# Nanobody design against a Marseillevirus MORN repeat protein

The target is a MORN repeat-containing protein from an unclassified Marseillevirus.

Target sequence: METFLEPREWSALYLVVEQRLVERKETERWEETLNGKRVAVEETGTFSYLLGTNTRHGPFKIVEKRKHMELESFGTFFNGKLEGEFSQKKYLVSDTEGRSMCPLETMSVYKKGRRETFLLK

Starting nanobody, numbered sequentially along the chain: QVQLVESGGGLVQAGGSLRLSCAASGRTLDDYIVGWFRQAPGKEREIVGAIRWSSGSTYYADSVRGRVTISRDYAQNTVYLQMNSLKPEDTAVYYCAAGIFPGLLPSDLESQADYWGQGTQVTVSS

All structures and binding changes described here are computed predictions, not measurements.

## CDR3 and the target's glutamates

Round 1 makes the edit G103S in the binder's CDR3, where the glycine only grazes the target's E43, I62 and E64. The edit is predicted to impair binding. The serine finds no lasting partner, and although binder D114 gains a salt bridge to target K81, the contacts do not explain the decline. The starting design remains the current lead.

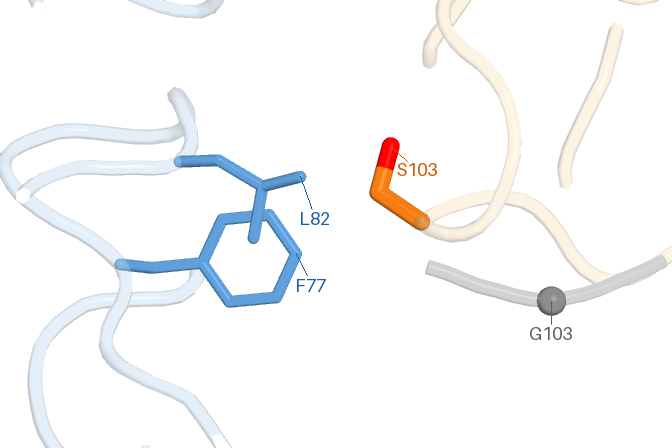
G103S near target F77 and L82, with the old binder overlaid on the new pose, the old side chain in gray, the new one in orange and target residues in blue. Each close-up shows one of several predicted models, with close polar atoms joined by dashes; the text follows the consensus of the predictions, so the two can differ.

Round 2 combines S55D in CDR2 with L105R in CDR3. Binder S55 brushes target L34, while L105 rests against target W30. The pair is expected to enhance affinity, and both edits enter the current lead.

D55 still only brushes L34. R105 keeps the W30 contact, lies against target E26, E28 and E43, forms salt bridges with E28 and E43, and hydrogen-bonds to the backbone of E26 and E43. Elsewhere, binder P102 reaches target L82 and binder D114 pairs with target K81. A long, positive side chain plausibly suits this acidic patch despite the nearby target R56, though this round cannot separate the two edits.

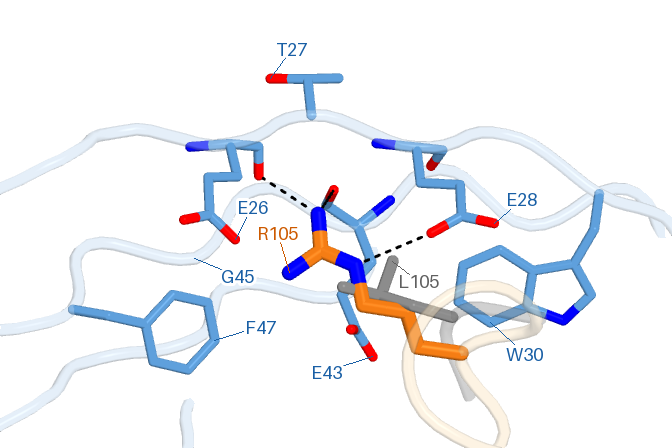
L105R among target E26, E28, W30 and E43.

## CDR1 at the target's R115, and the CDR3 hydrophobic contact

In round 3, D31F replaces a CDR1 aspartate that lies against target R115 and forms a salt bridge with it. The change is predicted to impair binding and is dropped. The phenylalanine touches R115 and also target F118, but this added nonpolar contact apparently does not repay the lost charge pairing.

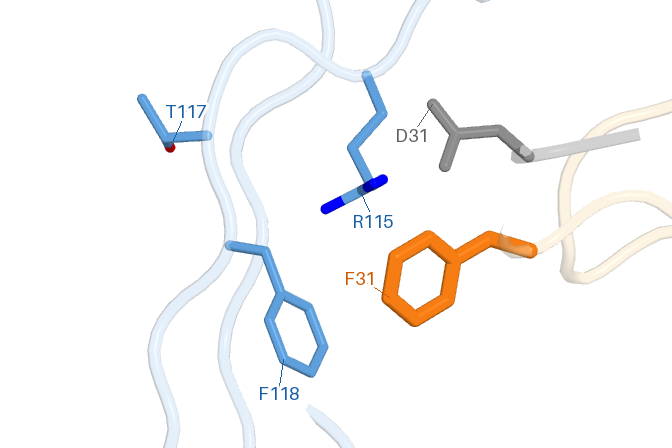
D31F beside target R115 and F118.

Round 4 pairs D31E with P102R. Binder D31 has its salt bridge to target R115, and P102 sits against the target's hydrophobic F60, I62, L82 and F86. Predicted binding is essentially unchanged, so neither edit is kept. The new glutamate preserves the salt bridge, while R102 makes no stable contact. The proline's packing may be less important than it looks, or the two edits may offset each other.

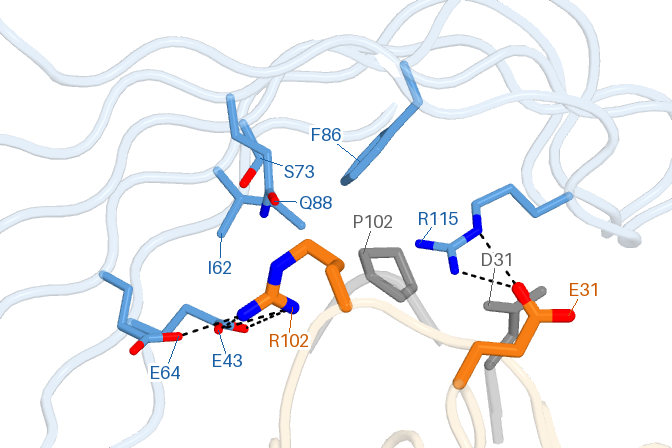
P102R and D31E, with target residues including I62, F86 and R115.

## Around the target's W30 and E43

Round 5 tries P106I, at a CDR3 proline that leans on target W30. Affinity is expected to fall sharply, and the proline stays. Isoleucine still touches W30, but earlier in the loop, binder I100 loses target Y110 and P102 loses target F60 and L82. These distant losses suggest that the proline's ring, which restricts the backbone, helps hold CDR3 in shape.

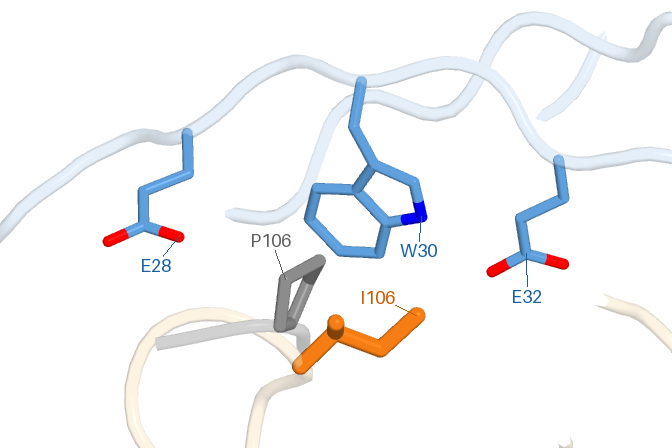
P106I with target E28, W30 and E32.

Round 6 returns to binder G103, now only lightly touching target E43, with G103T. This edit is predicted to improve binding and joins the current lead. The threonine lies against E43 and hydrogen-bonds to it, although binder P102 loses target F60.

Serine also has a hydroxyl, yet made no such bond in round 1. Threonine's branched side chain may position the hydroxyl better, or R105, absent in that round, may set the loop up for it.

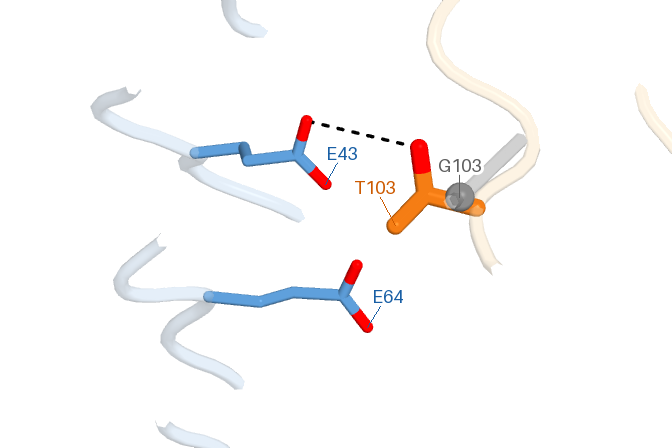
G103T next to target E43 and E64.

The edit in round 7 is P106N, at a proline that now contacts target E28 as well as W30. It is expected to reduce affinity greatly and is set aside. The asparagine merely grazes E28. Binder D31 gains packing against target R115, but several polar links disappear: binder S57 to target E32, binder R65 to target E31, and binder R105 to the target's E26 backbone. With both a nonpolar and a polar replacement faring badly, proline's shape is the likely requirement.

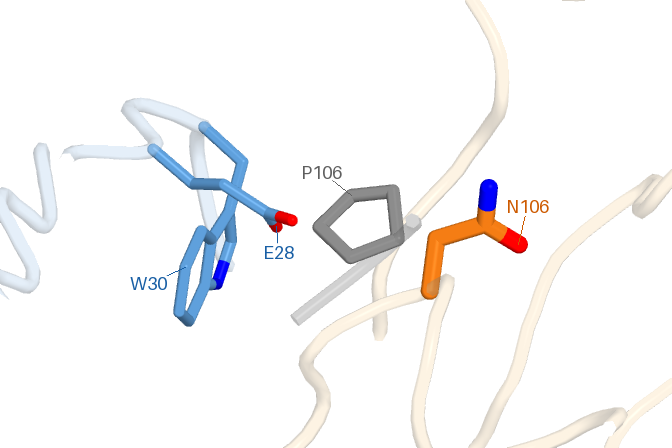
P106N near target E28 and W30.

Round 8 introduces Y59E and D114Y together. Binder Y59, in CDR2, rests on target W30, and binder D114, in CDR3, has a salt bridge to target K81. The combination is predicted to impair binding, leaving the current lead as it is.

E59 still touches W30. Y114 lies along K81 and hydrogen-bonds to the backbone of target G80, while binder I100 gains contact with target G113. The cost could come from losing the salt bridge, from trading an aromatic ring for a negative charge on an acidic surface, or from both.

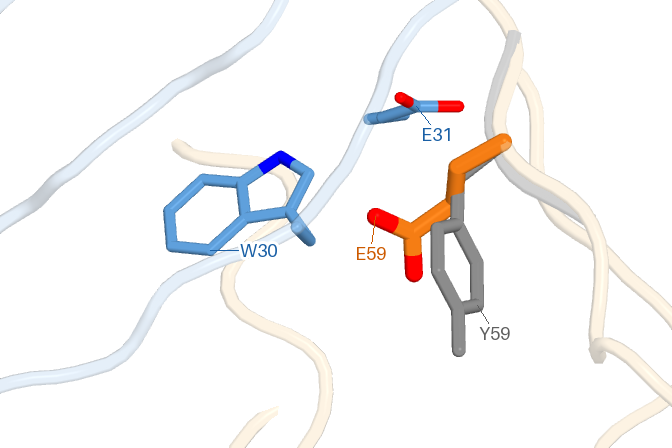
Y59E beside target W30 and E31.

## The target's basic edge and acidic patch

Round 9 tests I100K, where the CDR3 isoleucine sits against target Y110. Expected affinity is about the same, and the edit is not carried forward. The lysine lies instead along target R114 and R115 and hydrogen-bonds to the R115 backbone. Like-charge repulsion may cancel the value of these contacts, or the isoleucine may have contributed little to begin with.

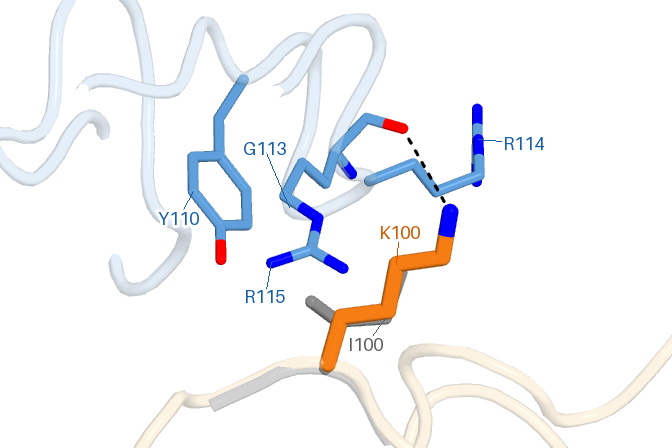
I100K with target Y110, R114 and R115.

Round 10 makes R105L and D108M. Binder R105 has its salt bridges to target E28 and E43, along with its backbone hydrogen bonds and W30 contact, and binder D108 pairs with target R56. Together the edits are predicted to impair binding severely, and both are discarded.

The binder shifts on the target, leaving L105 just brushing E43 and E64 and M108 against F77. Binder T103 gains a hydrogen bond to target E64, but binder S57, T58 and R65 lose their links to target E32, T33 and E31, respectively. Removing charged anchors probably lets the pose slip, though the blame cannot be divided here.

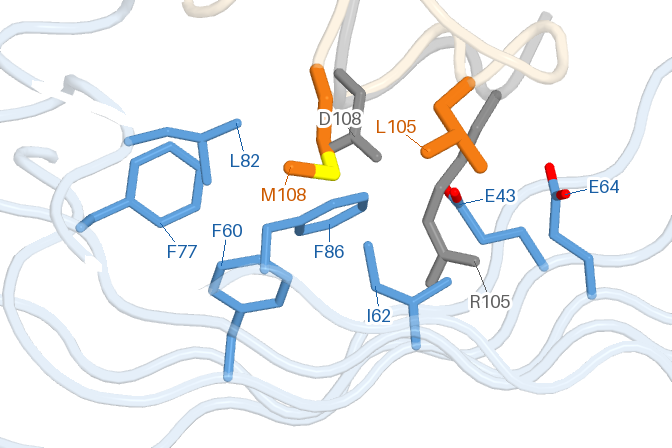
R105L and D108M, with the old binder overlaid on the new pose, near target E43, E64 and F77.

Round 11 applies R105L alone, at the same arginine bridging target E28 and E43. A large reduction in affinity is expected, so R105 stays. Leucine touches target E28 and W30 but can form neither salt bridges nor side-chain hydrogen bonds. Binder R65 also loses target E31, and P106 loses target E28. This isolates the arginine's value and suggests that it drove the gain in round 2.

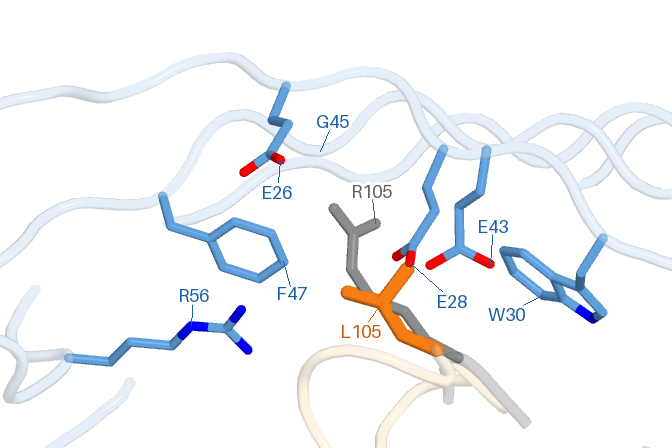
R105L among target E26, E28, W30 and E43.

In round 12, R27W replaces a CDR1 arginine that lies against the like-charged target R114. The edit is predicted to leave binding about where it was and is not adopted. The tryptophan settles on no target residue. Any relief from repulsion may be balanced by lost contact, or the position may simply matter little.

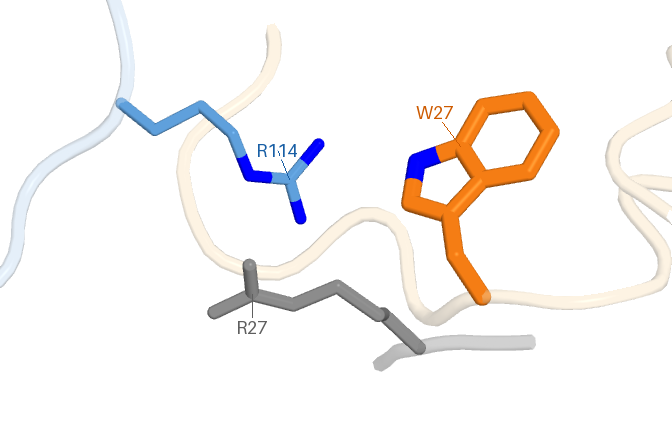
R27W near target R114.

## CDR2 and CDR3 at the target's aromatic residues

Round 13 makes Y59G, removing the binder ring that rests on target W30. This is expected to reduce affinity, and the tyrosine is retained. Glycine only skims target E31 and E32. Binder S57 gains contact with target L34 and binder Q112 bonds to the target's N54 backbone, but binder R52 and S57 both lose their polar links to E32. The tyrosine probably braces CDR2 against the target, which would also fit the result with Y59E.

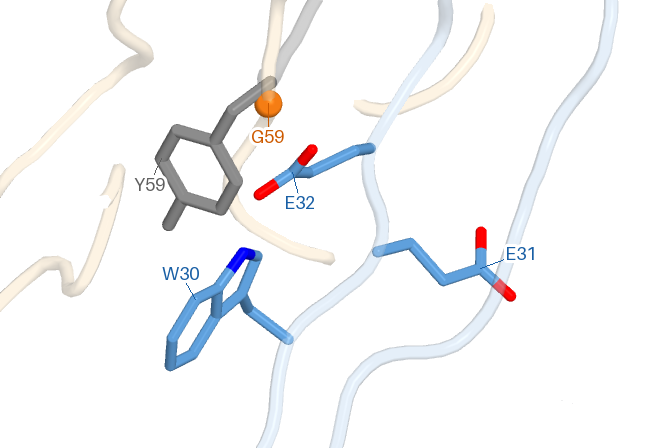
Y59G with target W30, E31 and E32.

Round 14 tries I100G, taking away the binder side chain that contacts target Y110. Binding is predicted to improve, and this design becomes the current lead. The glycine's backbone hydrogen-bonds to Y110, the neighboring binder F101 gains contact with target F60 and L82, and binder D31 lies against target R115. Shedding bulk seems to let the loop settle closer, which the long lysine of round 9 would not allow.

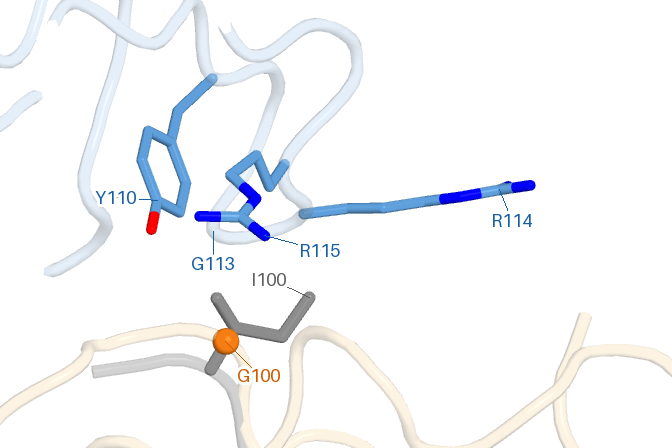
I100G beside target Y110, G113, R114 and R115.

Round 15 makes R105W, at the binder arginine that engages target E26, E28, W30 and E43. The edit is predicted to impair binding greatly and is rejected. Tryptophan hydrogen-bonds to E28 and touches target E28, E43, F47 and I62, but the salt bridges and backbone hydrogen bonds are gone, and binder L104 loses target E32. As with leucine, nonpolar contact appears unable to replace positive charge here.

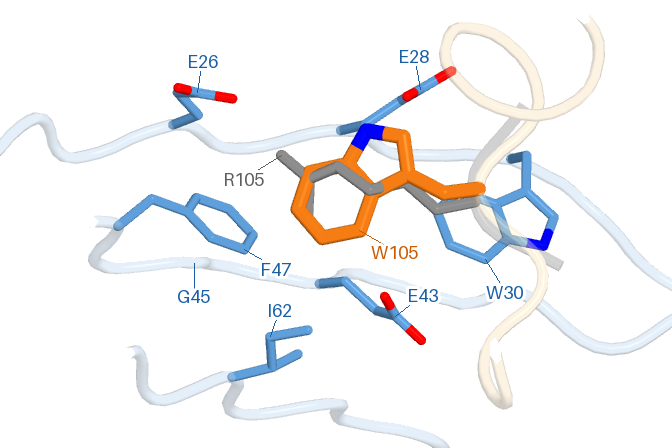
R105W among target E28, E43, F47 and I62.

## The whole interface

The best design overall comes from round 14 and carries S55D, I100G, G103T and L105R. Its modelled interface is confident, and it is predicted to bind far better than the starting nanobody.

Final sequence: QVQLVESGGGLVQAGGSLRLSCAASGRTLDDYIVGWFRQAPGKEREIVGAIRWSDGSTYYADSVRGRVTISRDYAQNTVYLQMNSLKPEDTAVYYCAAGGFPTLRPSDLESQADYWGQGTQVTVSS

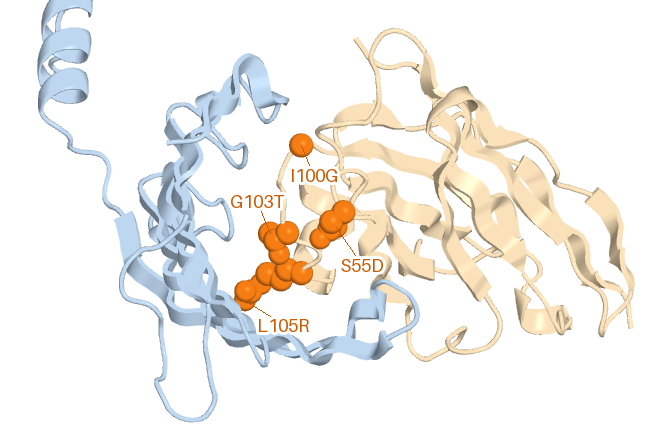
The final complex, with the target in pale blue, the binder in pale orange and the side chains that differ from the start as orange spheres.

The predictions favor a CDR3 anchored by arginine at binder position 105, pairing with target E28 and E43, and shaped by proline at 106, against target W30. Nonpolar replacements at 105, and isoleucine or asparagine at 106, carry the largest predicted penalties. Threonine at 103 adds a hydrogen bond to E43 that serine, tried in the starting design, does not. Glycine is preferred to the bulkier residues tried at 100, with binder F101 then meeting target F60, F77 and L82.

Outside CDR3, the predictions favor an acidic residue at binder position 31, facing target R115, and tyrosine at 59, on W30. Binder R52 and S57 hold target E32, while binder D108 and D114 pair with target R56 and K81. These are sensible to keep, though none is tested alone, and the contribution of D55 is likewise unknown. Positions 27 and 102 look more tolerant. Above all, the predictions argue against trading a salt bridge for hydrophobic bulk or disturbing the residues that seem to hold the loops in place.